A loop proline sits amid the site this antibody Fv is designed against, on a DUF2218 domain-containing protein. Around it lie hydrophobic side chains, a lysine and a glutamate.

Target sequence: MKSTTHLLTNDGKRIAKRLVNHWKHKFEVQETEQDFKILMPTATITLAPETEQLNVAIDSQLDDHNHLEKVVLDHLNRMAQQEFQVEWQH

Starting design: VH: QVQLVQSGAEVKKPGASVKVSCKASGYTFTSYRIHWVRQAPGQGLEWMGYINPRNGNTKYAQNFQDRVTMTRDTSISTAYMELSRLRSDDTAVYYCARNTIPAPSFDFQYWGQGTTVTVSS VL: DIVMSQSPSSLSASVGDRVTITCKSSQSVLEDIVGVNLLAWYQQKPGKSPKLLIYWASRRASGVPDRFSGSGSGTDFTLTISSLQPEDFATYYCQQYDSGVTFGQGTKLEIK

Here is the predicted structure of the unmutated complex.
């Protein structure tokens, strides 16, 4: 199951790097010129910054998409020190 | 279909080294870690470590860290495990295994046929 | 680090019996971020490689019959075979992969 959203921000690359650095000791992480990936046992998180938004994708092998969506958003909010309003697309 | 085919049985003396190969086919070799697991006669399974074929990075179980070297050759889709300073209690069947999904996971869906290594004087 | 203890060490049963095998870990194997227990079960027949039956404590691997099921959480896990078939006589291993990788010592299931 794939969930996608975006955060409205001009600071997407910094936010993404902070989340990657926060989780790199627990999960495998990958960085390309275009995006960052966090590889979890059940899912891959992709963070793709653009000028005015940060695109977020969760590609999960679990049926329950709500738990990881909440965890990822909660962590992104902490990294950004603000609270984003998002709609997840399935 | 995914296959892992290992090199043949080996007989070694104490103090020698052994190098076991694991040739992969049926999938993109660099997308999955290759793990090594051994089983002494009549005993359970013991994880030895893995190699990430994309970049050659390894992680070894603490008990093997000073004696094991894992390598790969991506041009022939082959992983290797070398165990040095062999002793009689290294007598075992050595398996290579691949994780189930591309994510870094340690549940092993695919296994090689095993390579028997006998260490005797 | 994490010790895996299986019970029983061996078991005799007849075709058609319901069998349970337990596995206890010395620490929780629940991965809180993704919300799954990082525990697997394997079947191994003499002279053969292990075969994955169950991963994430309760998900059947592809091609595994419905009579195999896994349950449990945290430190206590159970493999159940609801109606034994002749091909199910084997040794069964649990495995944790939350912190390093360790296997239980095995449970040998023999024909009665």
């Amino acid at each position: 199951m794939k969930s996608t959203t975006h955060l409205l921000t001009n600071d997407g690359k910094r936010i993404a790097k902070r989340l990657v650095n926060h989780w790199k000791h627990k999960f495998e992480v990958q960085e390309t010129e275009q995006d960052f990936k966090i590889l979890m046992p059940t899912a891959t998180i992709t963070l793709a910054p653009e000028t005015e938004q940060l695109n977020v994708a969760i590609d999960s092998q679990l049926d329950d998409h709500n738990h990881l969506e909440k965890v990822v958003l909660d962590h992104l909010n902490r990294m950004a020190q603000q609270e984003f309003q998002v709609e997840w697309q399935h | 279909q995914v296959q892992l085919v290992q090199s043949g049985a080996e007989v070694k003396k104490p103090g020698a080294s052994v190098k076991v190969s694991c040739k992969a086919s049926g999938y993109t070799f660099t997308s999955y870690r290759i793990h090594w697991v051994r089983q002494a006669p009549g005993q359970g399974l013991e994880w030895m470590g893995y190699i990430n074929p994309r970049n050659g990075n390894t992680k070894y179980a603490q008990n093997f860290q000073d004696r094991v070297t894992m390598t790969r050759d991506t041009s022939i889709s082959t992983a290797y495990m070398e165990l040095s300073r062999l002793r009689s209690d290294d007598t075992a069947v050595y398996y290579c295994a691949r994780n189930t999904i591309p994510a870094p996971s340690f549940d092993f869906q695919y296994w090689g046929q095993g390579t028997t290594v006998t260490v005797s004087s | 680090d994490i010790v895996m203890s299986q019970s029983p060490s061996s078991l005799s049963a007849s075709v058609g019996d319901r069998v349970t095998i337990t596995c206890k870990s010395s620490q929780s194997v629940l991965e809180d971020i993704v919300g799954v227990n990082l525990l697997a079960w394997y079947q191994q027949k003499p002279g053969k490689s292990p075969k994955l039956l169950i991963y994430w404590a309760s998900r059947r691997a592809s091609g595994v019959p419905d009579r195999f099921s896994g349950s449990g959480s945290g430190t206590d896990f159970t493999l159940t075979i609801s109606s034994l078939q002749p091909e199910d006589f084997a040794t069964y291993y649990c495995q944790q992969y939350d912190s390093g990788v360790t296997f239980g010592q095995g449970t040998k299931l023999e024909i009665k």

Nothing here has been assayed: the structures and all effects on binding are a model's predictions. Antibody residues carry H: or L: for the heavy or light chain, target residues have no prefix, and numbering runs sequentially along each chain. Each variant is compared with the running best, initially the starting design.

## Variant 1: L:L38→Y

In CDR-L1, L:L38 rests against that proline, P41. With tyrosine in its place, the design ranks far worse. The new side chain cannot be placed reliably, so its contacts are unknown, but the ring may fit poorly in a space suited to leucine.

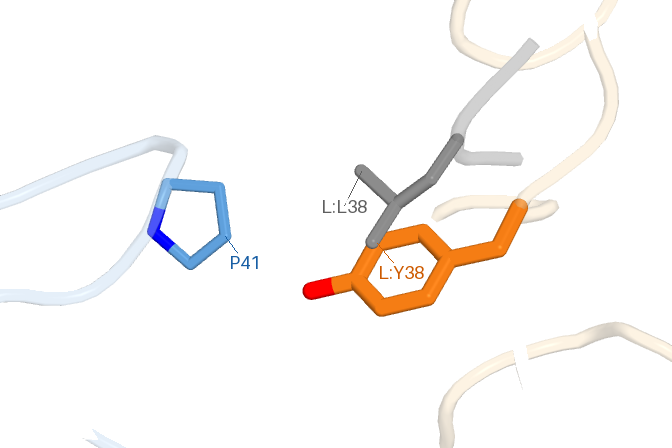
L:L38→Y beside P41, with the old side chain gray, the new one orange and the target residue blue. The close-ups each come from a single predicted structure, whose polar contacts are dashed; some don't hold up in repeat predictions, and the text doesn't count them.

## Variant 2: L:D32→Y

L:D32, also in CDR-L1, makes a backbone hydrogen bond to H67. Tyrosine leaves the ranking about the same and is not kept. The bond persists, probably because a main-chain interaction depends little on the side chain.

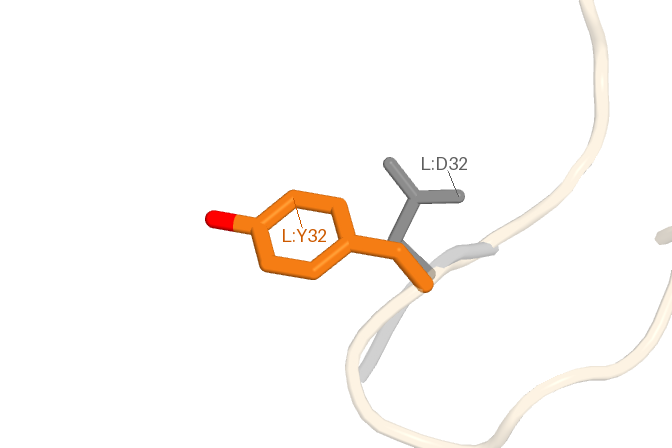
L:D32→Y, with no target residue near enough to draw.

## Variant 3: L:G35→Y

L:G35 of CDR-L1 only grazes the helix residue H67. Tyrosine here ranks about level with the running best, so glycine stays. The ring lies against H67, while L:D32 trades its backbone bond to H67 for a salt bridge with K26. These gains and losses may cancel.

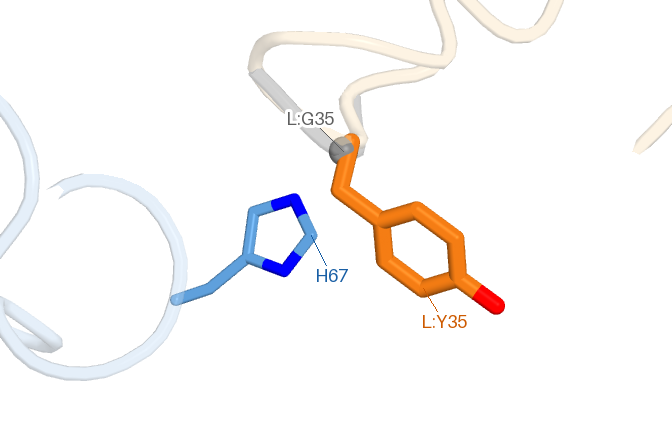
L:G35→Y next to target H67.

## Variant 4: H:I101→R

H:I101 in CDR-H3 makes glancing contact with P41 and Q61. Arginine is predicted to stabilize the complex, and this variant becomes the running best. The arginine itself merely brushes Q61, but H:P104 gains contact with M40, and H:S105 with P41. The benefit may therefore come from how the loop settles.

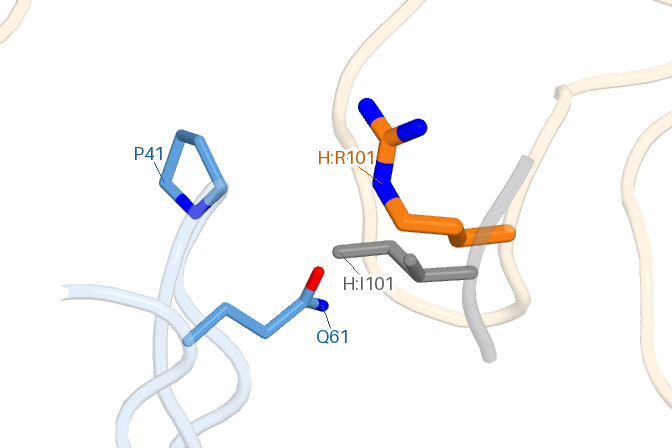
H:I101→R with target P41 and Q61.

## Variant 5: L:L38→G

Glycine removes the side chain that L:L38 sets against P41. The variant ranks far worse and is dropped. L:G38 has no lasting contact with the target, and the missing leucine likely leaves a gap beside the proline and a looser loop.

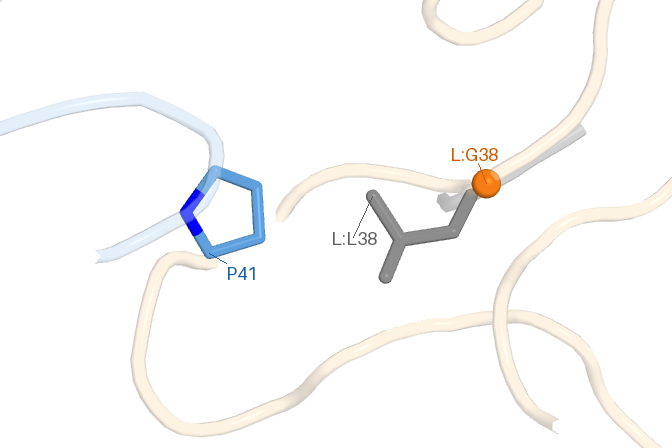
L:L38→G beside target P41.

## Variant 6: L:D98→Y

L:D98 in CDR-L3 has no consistent partner on the target. Replacing it with tyrosine ranks better, and the substitution is carried forward. The tyrosine only skims K26, too little to explain the gain. Removing a charge or supporting neighbouring loops might contribute.

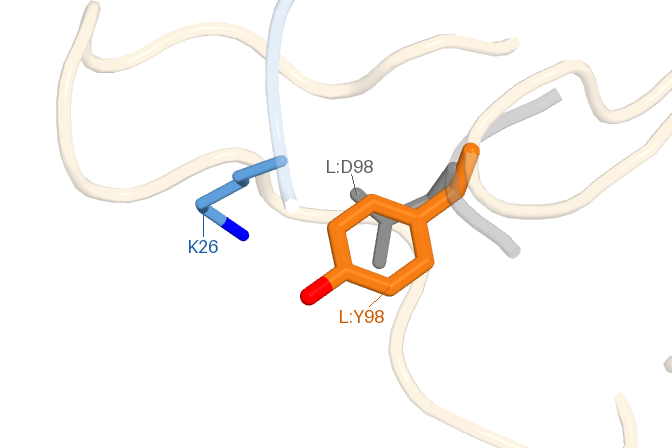
L:D98→Y near target K26.

## Variant 7: H:A103→H

In CDR-H3, H:A103 leans on P41. Histidine makes no appreciable difference to the ranking and is not adopted. It keeps the P41 contact, reaches A43 and hydrogen-bonds to T44 and Q61. The cost of taking these polar groups out of water may offset the new bonds.

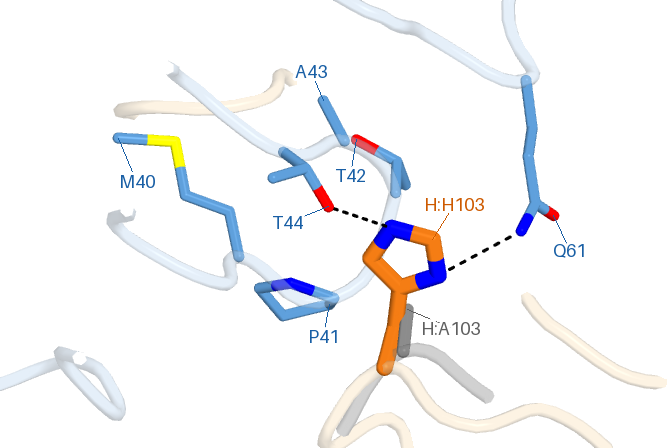
H:A103→H among target M40, P41, T42, A43, T44 and Q61.

## Variant 8: H:A103→G

The same alanine, still against P41, now loses its methyl group. The result ranks better and takes over as the running best. Glycine only lightly touches E28 and L39, yet H:P104 and L:V34 both come to rest on P41. A smaller, more flexible residue plausibly lets them close around the proline.

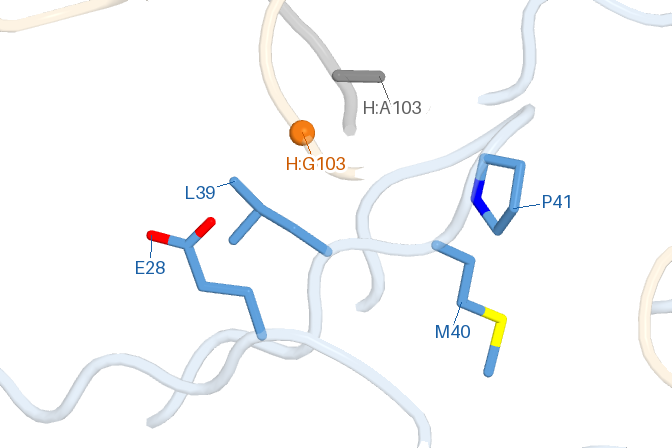
H:A103→G with target E28, L39, M40 and P41.

## Variant 9: H:F106→D

H:F106 in CDR-H3 makes no sustained contact with the target. Aspartate here is predicted to stabilize the complex and is retained. It does not engage the target either, but contacts change in CDR-H2: H:N52 gains a hydrogen bond to E28, while H:R54 gives up a salt bridge with E28 and lies against Q30. The effect seems indirect, and the contacts do not show how it arises.

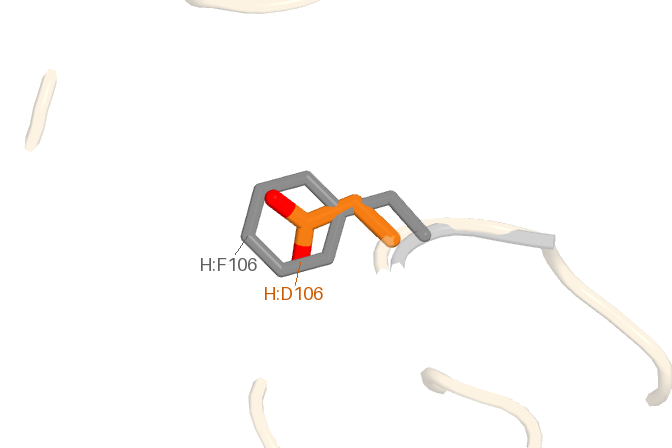
H:F106→D, with no target residue close enough to show.

## Variant 10: L:L38→P

Proline takes the place of L:L38, the leucine against P41. It is predicted to destabilize the complex severely, so leucine remains. L:P38 holds no steady contact with the target and may also strain the backbone. Together with tyrosine and glycine, it suggests that this position depends on leucine's size and shape.

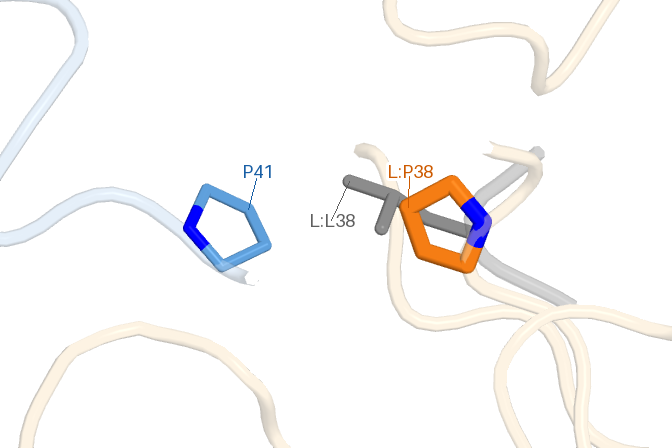
L:L38→P beside target P41.

## Variant 11: L:G35→T

Threonine adds a small polar side chain at L:G35, which just reaches H67. The ranking hardly moves, and the running best stands. Threonine hydrogen-bonds to H67, and L:V34 gains contact with L68. As with tyrosine, the added contacts may only repay the loss of glycine's backbone freedom.

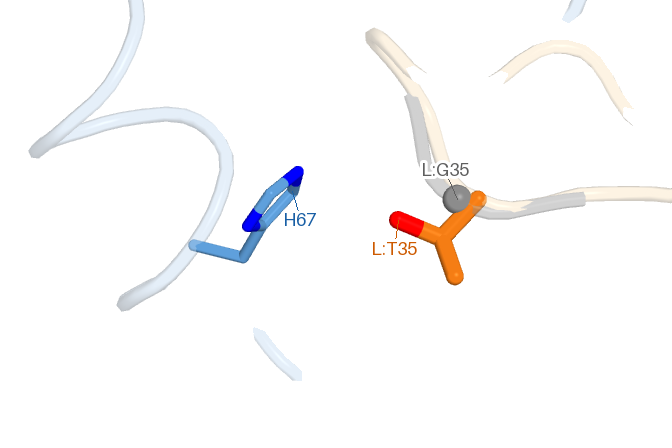
L:G35→T next to target H67.

## Variant 12: H:R54→N

H:R54 of CDR-H2 lies along Q30 in the running best. The shorter, uncharged asparagine ranks about the same and is not taken forward. It has no regular contact with the target, which suggests that touching Q30 contributes little.

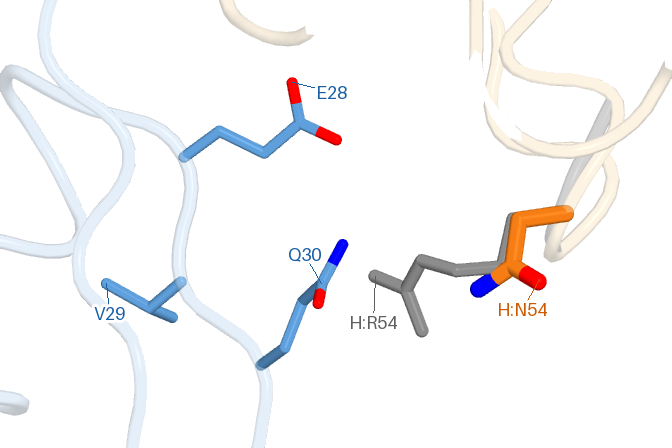
H:R54→N with target E28, V29 and Q30.

## Variant 13: L:E31→Y

L:E31 in CDR-L1 forms a salt bridge with K26 and sits against F27. The tyrosine variant ranks far worse and is set aside. Its ring meets K26, F27 and P41, but the charge pair is gone, H:P104 loses contact with F27, and L:I33 with K26. Aromatic packing apparently cannot make up for the lost charge and the disturbed neighbours.

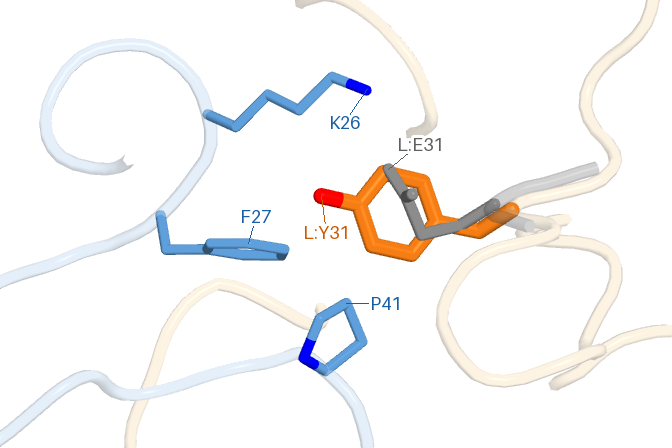
L:E31→Y with target K26, F27 and P41.

## Variant 14: L:R59→S

L:R59 of CDR-L2 hydrogen-bonds to the Q61 backbone in the starting design, but by now only grazes Q61 and L62. With serine the ranking is essentially unchanged, and arginine stays. Serine makes no lasting target contact, while H:R101 settles against Q61. Either position 59 matters little or H:R101 compensates.

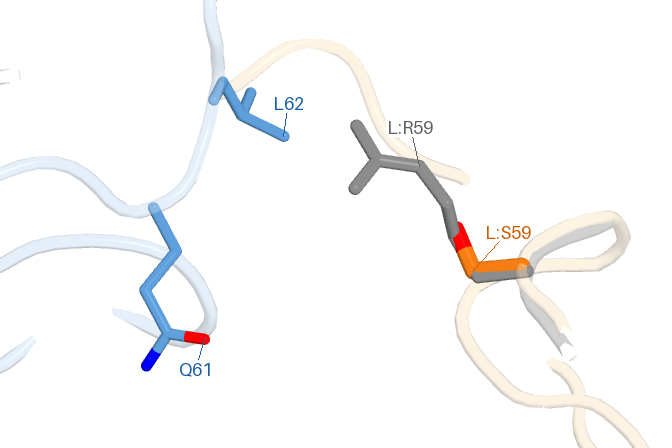
L:R59→S near target Q61 and L62.

## Variant 15: H:R33→Y

In CDR-H1, H:R33 forms a salt bridge with the strand residue E28. Tyrosine is predicted to destabilize the complex greatly and is not kept. It lies against E28 and hydrogen-bonds to it, but H:P104 loses its contacts with F27, M40 and P41. A neutral hydrogen bond is probably a poor replacement for the charge pair, and the ring may also displace CDR-H3.

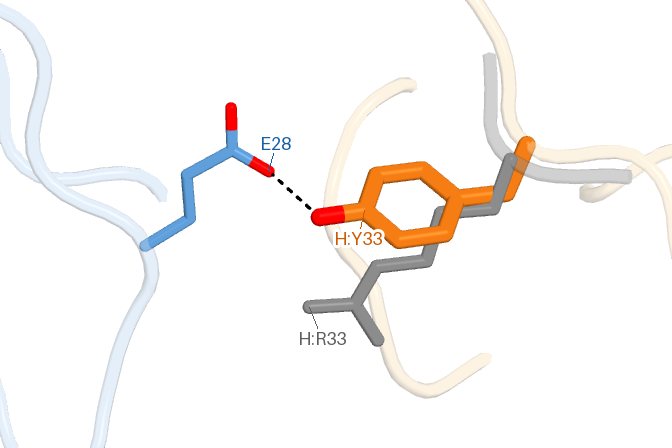
H:R33→Y beside target E28.

## The resulting design

The overall best is variant 9, which carries H:I101→R, H:A103→G, H:F106→D and L:D98→Y. It ranks far better than the start, and its interface is predicted with confidence.

Final design: VH: QVQLVQSGAEVKKPGASVKVSCKASGYTFTSYRIHWVRQAPGQGLEWMGYINPRNGNTKYAQNFQDRVTMTRDTSISTAYMELSRLRSDDTAVYYCARNTRPGPSDDFQYWGQGTTVTVSS VL: DIVMSQSPSSLSASVGDRVTITCKSSQSVLEDIVGVNLLAWYQQKPGKSPKLLIYWASRRASGVPDRFSGSGSGTDFTLTISSLQPEDFATYYCQQYYSGVTFGQGTKLEIK

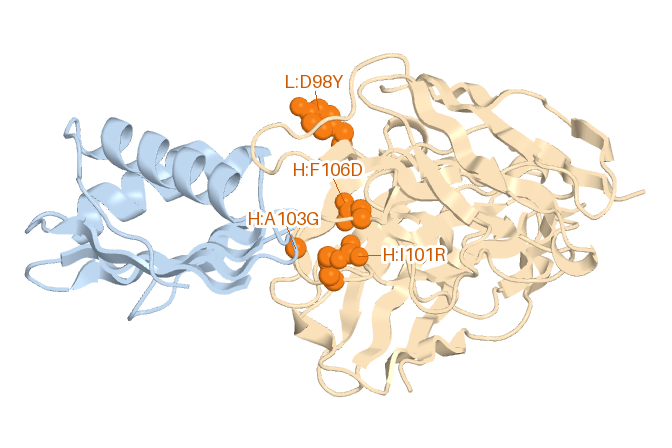
The whole final complex, with the target pale blue, the binder pale orange and the side chains that differ from the start as orange spheres.

## What this target wants

The predictions favor a hydrophobic centre fitted around P41, which is enclosed by L:L38, L:V34, H:P104 and H:S105. H:P104 also covers F27, L39 and M40, while L:I33 reaches W23, K26, F27, M40 and V71. L:V36 and L:W56 extend the nonpolar surface over T42 and L62, and backbone hydrogen bonds tie CDR-L1 to H67. Of these packing residues only L:L38 is varied, and leucine is strongly preferred to each alternative tried.

Beside this centre, the predictions favor complementary charges: acidic L:E31 opposite K26, and basic H:R33 opposite E28. They also favor arginine at H:101, glycine at H:103, aspartate at H:106 and tyrosine at L:98, which touch the target little or not at all and may help by positioning other residues.

The changes to avoid are trading either salt bridge for tyrosine and putting a bulky ring, glycine or proline at L:38. Extra contacts alone, such as side-chain hydrogen bonds to H67, T44 or Q61, bring no predicted gain in binding.